Target: minor tail protein from an unclassified Laroyevirus, possibly a single domain of it.

Target sequence: MIRVELEVMPAARVAEDAVSASQLFPFPPRVGDALELESTGQRLTVKTATWMIPDHGDEEIYLHVRLI

Starting binder: DGKLKKEEYPKIRQTIFLSTWRVRKAEVELGLEPLSEDELVEVVFGIVVEFMDENGIKYSDKDLDWVRRSIRKKIDIMN

The two are predicted to dock like this:
């Protein structure tokens, strides 16, 4: 399982709020994949996927994903 | 004498991201002059520390340094 940190950052002028979620995935999502968040009803696309290599604490490698 | 636990890092990162974005959004919505990056780091740092204290999360001085660096990184990405 891979920890994936999902972020949605709307433009500041839009009425929508930012979203953040941390989920375990069996496989890393790829750029272009569609993800549907049942909690918000949003269907979003992976814009970027970045492997994060922590240098603080005893954290394991995780994936940072920006959704649009 | 505490330090952040492995399971707490995702919560801290979420707080950093959401707080930073919400302060910037409030500036735009209210027509306020944007905080400088240094000012924004300190505002968000205060919010994160309050979040940790309210949730009984223990942290070291090294953890606080990490929080400041992480806030700065998030600000740079949003620019």
């Amino acid at each position: 399982m891979i920890r994936v940190e999902l972020e949605v950052m709307p433009a500041a002028r839009v009425a929508e709020d930012a979203v953040s979620a941390s989920q375990l995935f069996p496989f890393p999502p790829r750029v272009g994949d569609a993800l549907e968040l049942e909690s918000t009803g949003q269907r979003l696309t992976v814009k970027t996927a970045t492997w994060m290599i922590p240098d603080h604490g005893d954290e394991e490698i995780y994936l940072h994903v920006r959704l649009i | 004498d505490g330090k952040l636990k492995k399971e707490e890092y995702p919560k801290i990162r979420q707080t950093i991201f959401l707080s930073t974005w919400r302060v910037r959004k409030a500036e735009v919505e209210l027509g306020l002059e944007p905080l400088s990056e240094d000012e924004l780091v300190e505002v968000v740092f205060g919010i994160v520390v309050e979040f940790m204290d309210e949730n009984g999360i223990k942290y070291s001085d090294k953890d606080l340094d990490w929080v400041r660096r992480s806030i700065r990184k998030k600000i740079d990405i949003m620019n």

Every structure and outcome here is computed, not measured.

## Round 1: Lys25 and Lys74

What happens if the binder changes lysine 25 to tyrosine and lysine 74 to arginine?

Prediction: The pair is expected to reduce affinity, so the starting design remains the current lead. Lys25 hydrogen-bonds to the backbone of target Val14 and Glu16, whereas tyrosine only rests against that loop. Arg74 keeps the salt bridge to target Glu7 but lies near the target's positive Arg66. Either edit could be responsible.

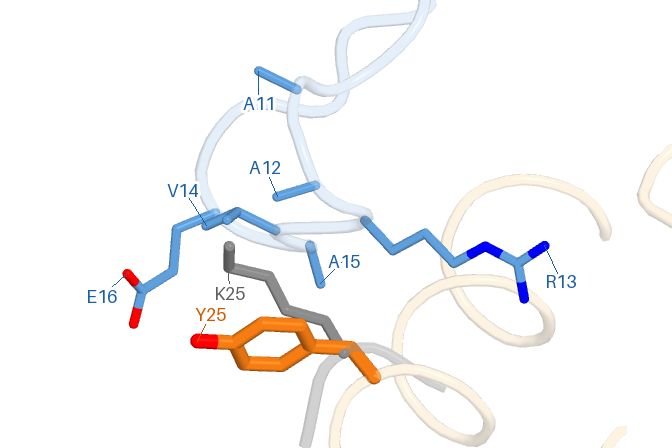
Lysine 25 to tyrosine, old side chain gray and new orange, with target Ala11 through Glu16 in blue. The close-ups each come from a single predicted structure, whose polar contacts are dashed; some don't hold up in repeat predictions, and the text doesn't count them.

## Round 2: Tyr9 and Pro10

How does the binder's first helix take tyrosine 9 to methionine and proline 10 to lysine?

Prediction: The calculation disfavors them. Met9 preserves the packing but loses the hydrogen bond to target His56. Lys10 reaches target Arg3, Glu5 and Ser22, while binder Arg13 loses its salt bridge to Glu5, perhaps displaced by its new neighbor.

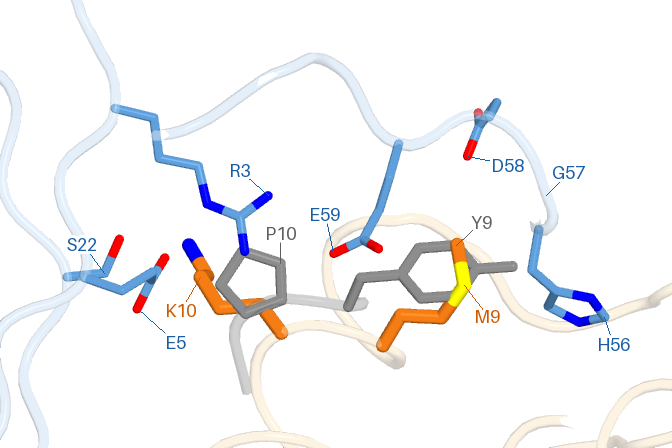
Tyrosine 9 to methionine and proline 10 to lysine, near target Arg3, Glu5 and His56.

## Round 3: Gly2 and Gln14

What about glycine 2 to valine with glutamine 14 to serine?

Prediction: These edits are expected to enhance affinity, and both enter the current lead. Gln14 simply lies against Ser20 on a target strand, while Ser14 hydrogen-bonds to it. A short hydroxyl side chain may fit better here, although Val2 could contribute even without a steady contact.

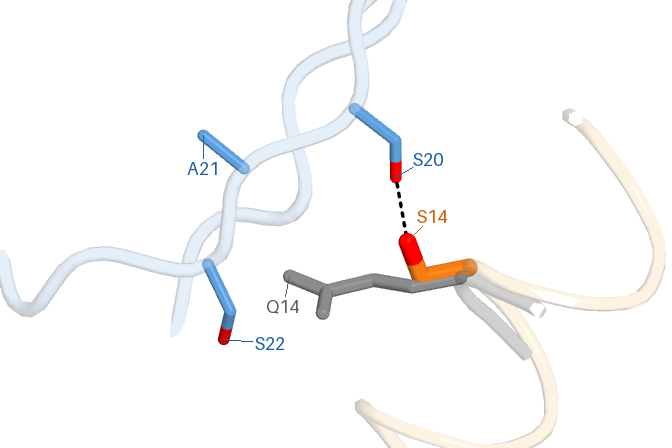
Glutamine 14 to serine, beside target Ser20, Ala21 and Ser22.

## Round 4: Phe17 and Lys74

What follows from phenylalanine 17 to glutamine and lysine 74 to glutamine?

Prediction: Affinity is expected to fall sharply. In the current lead, Phe17 covers target Glu7, Met9, Ala18 and Ser20, and Lys74 pairs with Glu7. The variant cannot be placed reliably, so blaming the lost ring or charge is an inference.

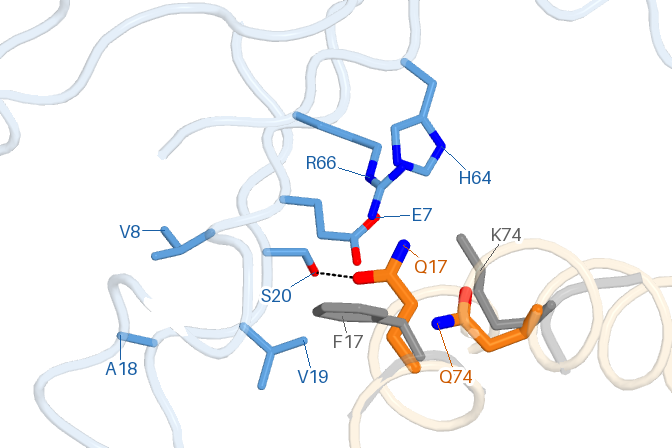
Phenylalanine 17 to glutamine and lysine 74 to glutamine, near target Glu7, Ala18 and Arg66.

## Round 5: Lys3 and Trp21

Where do lysine 3 to leucine and tryptophan 21 to tyrosine take the design?

Prediction: The calculation favors the pair, which joins the current lead. Tyr21 retains tryptophan's packing with target Met9, Pro10 and Ala18, leaves Asp17, and hydrogen-bonds to the Pro10 backbone. Leu3 has no lasting contact, but neighboring Val2 now meets target His56 and Gly57, while binder Tyr9 loses its hydrogen bond. The gain could arise at either site.

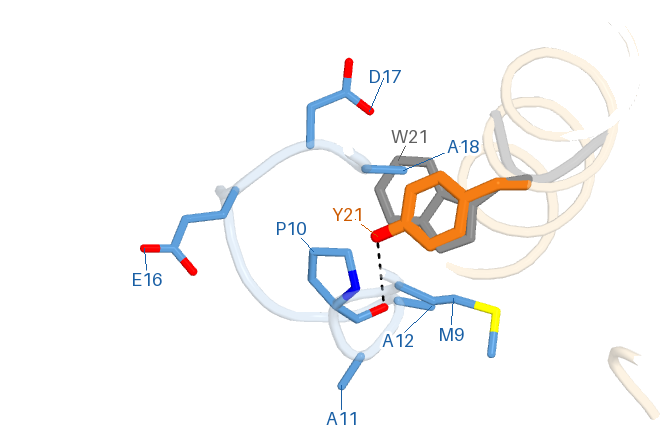
Tryptophan 21 to tyrosine, among target Met9, Pro10 and Ala18.

## Round 6: Leu4 and Thr15

Do leucine 4 to phenylalanine and threonine 15 to valine matter?

Prediction: They are strongly disfavored. Neither position steadily touches the target before or after, yet the binder shifts, separating Val2 from target His56 and Gly57 and breaking Ser14's hydrogen bond to target Ser20. The effect appears indirect.

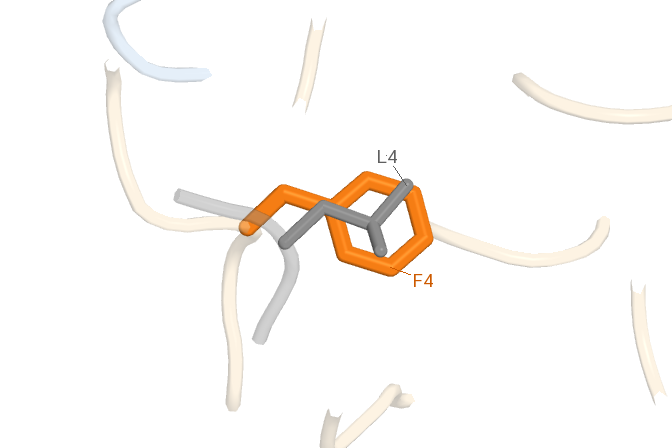
Leucine 4 to phenylalanine, with no target residue close enough to draw.

## Round 7: Arg24 and Ile77

What do arginine 24 to leucine and isoleucine 77 to glycine do?

Prediction: Expected affinity is about the same, and neither edit is kept. Position 24 stays out of steady contact, and position 77 only grazes target Arg66 either way. A new salt bridge from binder Arg69 to target Asp55 brings no evident net gain.

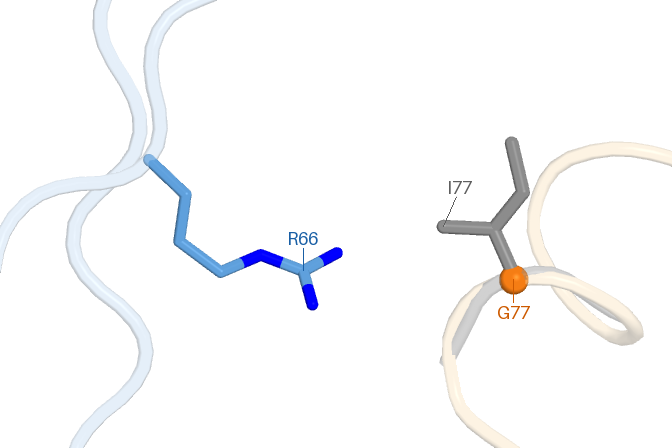
Isoleucine 77 to glycine, beside target Arg66.

## Round 8: Glu29 and Arg72

How do glutamate 29 to leucine and arginine 72 to histidine fare?

Prediction: Enhanced affinity is expected, and both are carried forward. Glu29 only brushes target Ala12, whereas Leu29 settles against target Arg13, plausibly using the nonpolar stretch of that side chain. Position 72 has no stable contact with the target, though an indirect contribution remains possible.

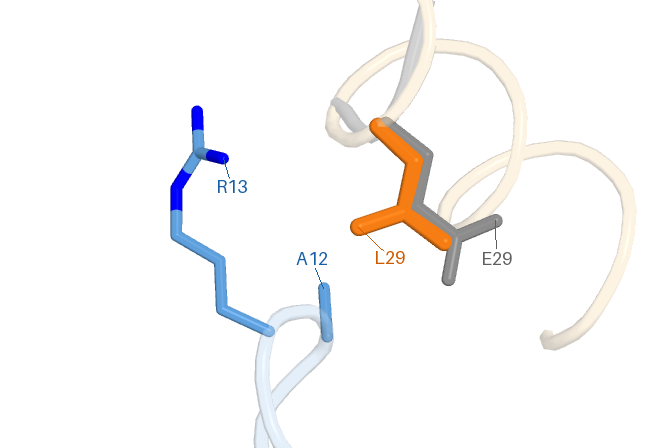
Glutamate 29 to leucine, beside target Ala12 and Arg13.

## Round 9: Val2 and Arg13

What comes of valine 2 to lysine and arginine 13 to isoleucine in the binder?

Prediction: The calculation heavily disfavors them. Binder Arg13 forms salt bridges with target Glu5 and Glu59 and hydrogen-bonds to Tyr62, none of which isoleucine's side chain can do. Val2's packing may also suffer, but the modelled complex is too uncertain to tell.

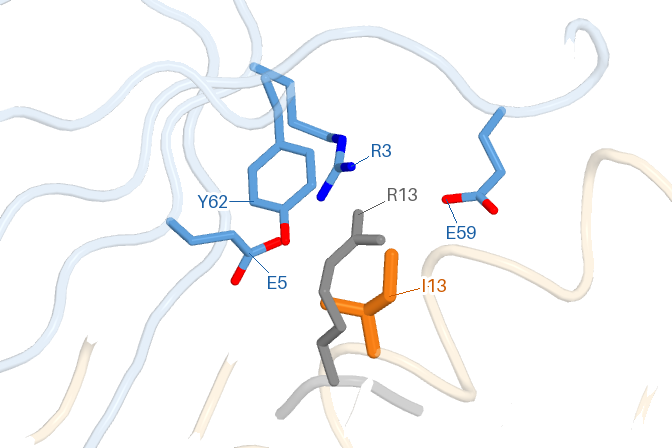
Arginine 13 to isoleucine, facing target Glu5, Glu59 and Tyr62.

## Round 10: Asp61 and Ile77

And aspartate 61 to glutamate with isoleucine 77 to glycine?

Prediction: A large reduction in affinity is expected. Neither new residue engages the target, yet Ser14 loses its hydrogen bond, Phe17 leaves target Met9, and Leu18 leaves target Ala18. Glycine can loosen a helix, but it is tolerated in round 7, so the cause is unclear.

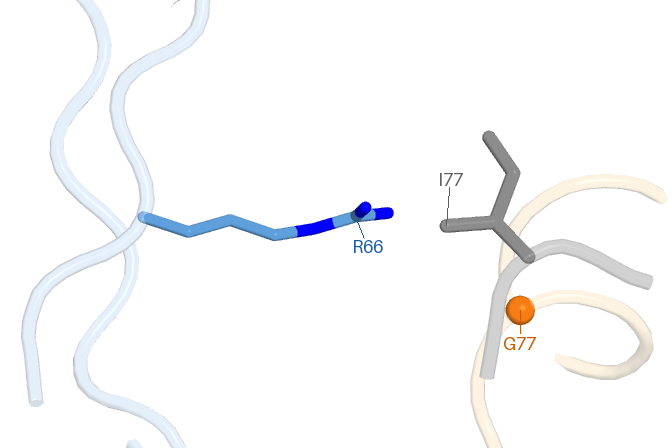
Isoleucine 77 to glycine, near target Arg66.

## Round 11: Arg13 and Val28

How does the binder respond to arginine 13 to tyrosine and valine 28 to leucine?

Prediction: This pair is strongly disfavored. Tyr13 hydrogen-bonds to target Glu59 and Tyr62 but forms no salt bridges, suggesting that charge matters here. Leu28 also loses valine's hold on target Ala12 and Arg13, and the binder shifts, stripping away much of Phe17's packing.

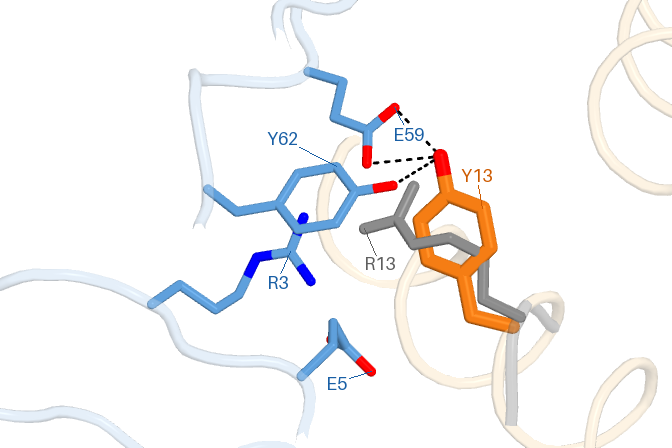
Arginine 13 to tyrosine, facing target Glu5, Glu59 and Tyr62.

## Round 12: Phe17 and Leu18

What is the effect of phenylalanine 17 to leucine and leucine 18 to arginine?

Prediction: They are expected to reduce affinity greatly. Leu17 reaches target Glu7 and Ser20 but misses Met9 and Ala18, while Arg18 gives up leucine's contacts with target Ala18 and Ser20. The binder moves, perhaps because its nonpolar patch no longer fits.

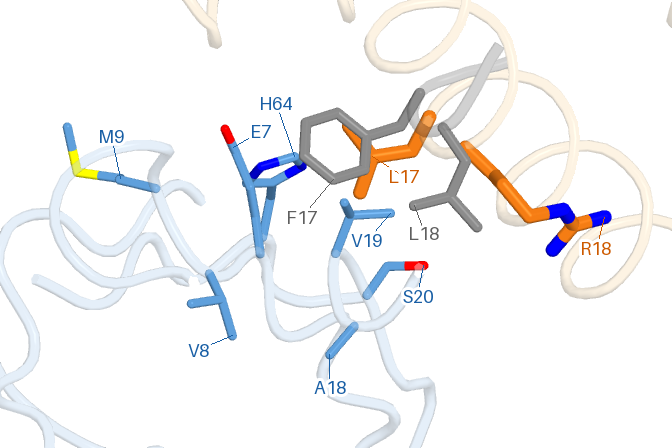
Phenylalanine 17 to leucine and leucine 18 to arginine, near target Glu7, Met9, Ala18 and Ser20.

## Round 13: Phe17 and Arg22

What if phenylalanine 17 to leucine comes with arginine 22 to alanine instead?

Prediction: The calculation again disfavors the pair by a wide margin. Leu17 misses the same residues, Ala22 forfeits the salt bridge to target Asp17, and Tyr21 loses its backbone hydrogen bond. Leucine may be too small at 17, although neither round isolates it.

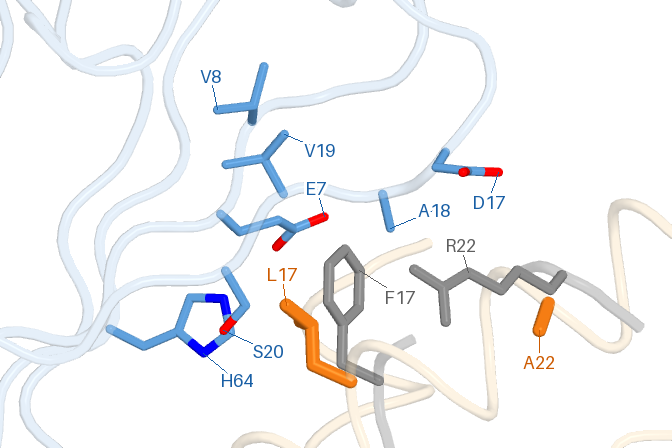
Phenylalanine 17 to leucine and arginine 22 to alanine, near target Glu7, Asp17 and Ser20.

## Round 14: Ser14 and Lys74

Which way do serine 14 to histidine and lysine 74 to serine move the design?

Prediction: Expected affinity drops steeply. No dependable complex emerges. Histidine may fit poorly against target Ser20, where Ser14 hydrogen-bonds, and Ser74 lacks the charge to pair with target Glu7.

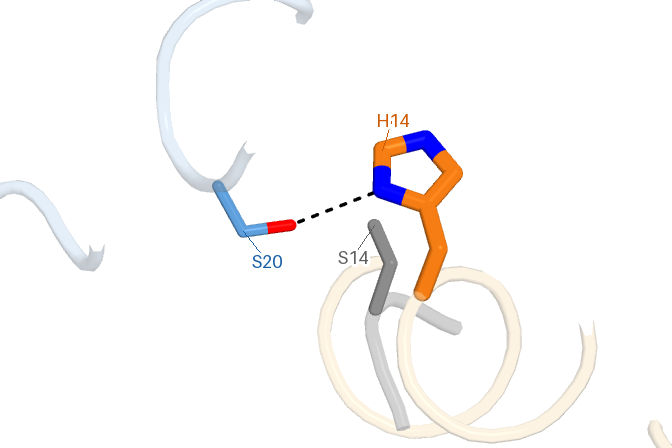
Serine 14 to histidine, beside target Ser20.

## Round 15: Tyr21 and Lys62

What about tyrosine 21 to tryptophan alongside lysine 62 to glutamate?

Prediction: The combination is disfavored. Trp21 keeps the hydrogen bond to the target's Pro10 backbone and adds contact with Asp17, while Glu62 sits against target His56, which lysine only skims. These contacts do not explain the decline.

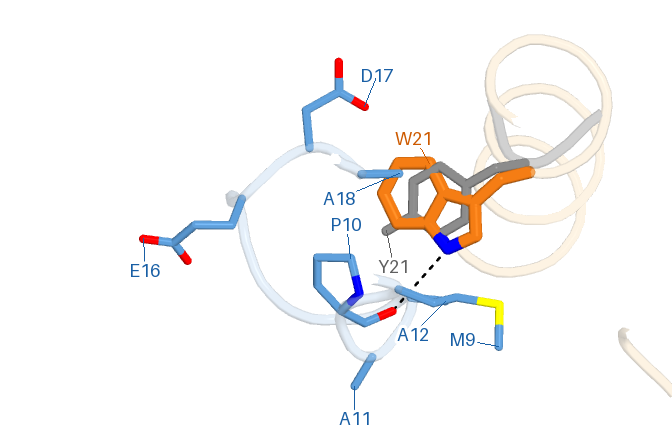
Tyrosine 21 to tryptophan, among target Met9, Pro10, Asp17 and Ala18.

## Round 16: Arg13 and Phe17

How does the binder fare with arginine 13 to tyrosine and phenylalanine 17 to glutamine?

Prediction: Greatly reduced affinity is expected. The binder's placement is uncertain, plausibly because it loses both the charge facing target Glu5 and Glu59 and the ring covering target Met9 and Ala18.

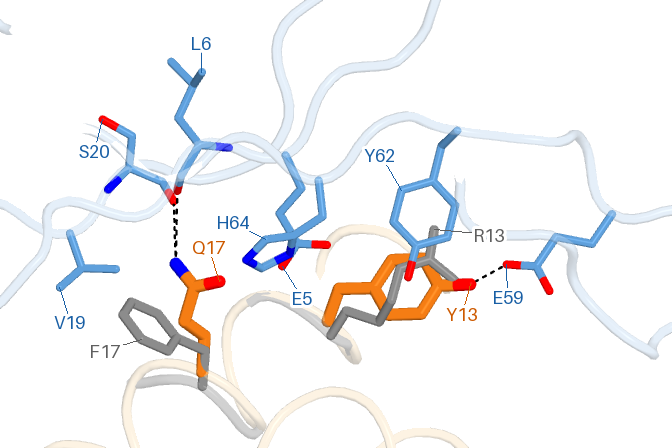
Arginine 13 to tyrosine and phenylalanine 17 to glutamine, near target Glu5, Ser20, Glu59 and Tyr62.

## What the predictions favor

The best design comes from round 8 and is strongly favored over the start. It carries Val2, Leu3, Ser14, Tyr21, Leu29 and His72.

Final binder: DVLLKKEEYPKIRSTIFLSTYRVRKAEVLLGLEPLSEDELVEVVFGIVVEFMDENGIKYSDKDLDWVRRSIHKKIDIMN

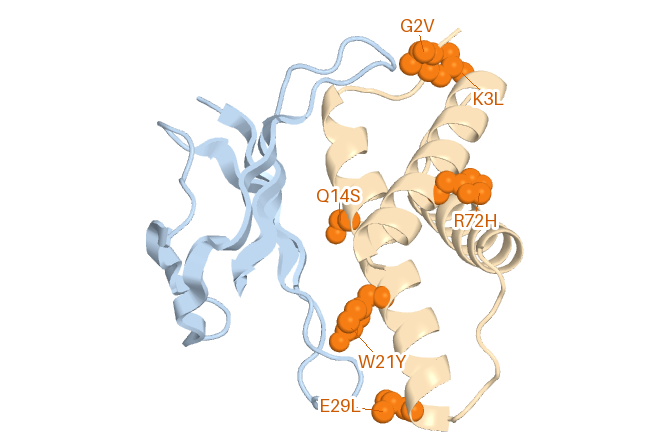
The final complex, target pale blue and binder pale orange, with side chains changed from the start as orange spheres.

The binder's first helix carries most of the modelled interface. Since edits come in pairs, individual preferences are inferences. The predictions favor a positive Arg13 for target Glu5 and Glu59, a small hydrogen-bonding Ser14 for target Ser20, and aromatic Phe17 with nonpolar Leu18 over target Ala18 and Ser20. Farther along, they favor Tyr21 against target Met9 and Pro10, Lys25 bonding to the target's loop backbone, and nonpolar Val28 and Leu29 against target Arg13. Binder Arg22 and Lys74 supply positive partners for target Asp17 and Glu7, while binder Val2, Tyr9, Asp63 and Trp66 surround target His56.

The predictions argue against removing those charges, replacing the ring at 17 with a smaller or polar side chain, or assuming that positions outside the interface can change freely.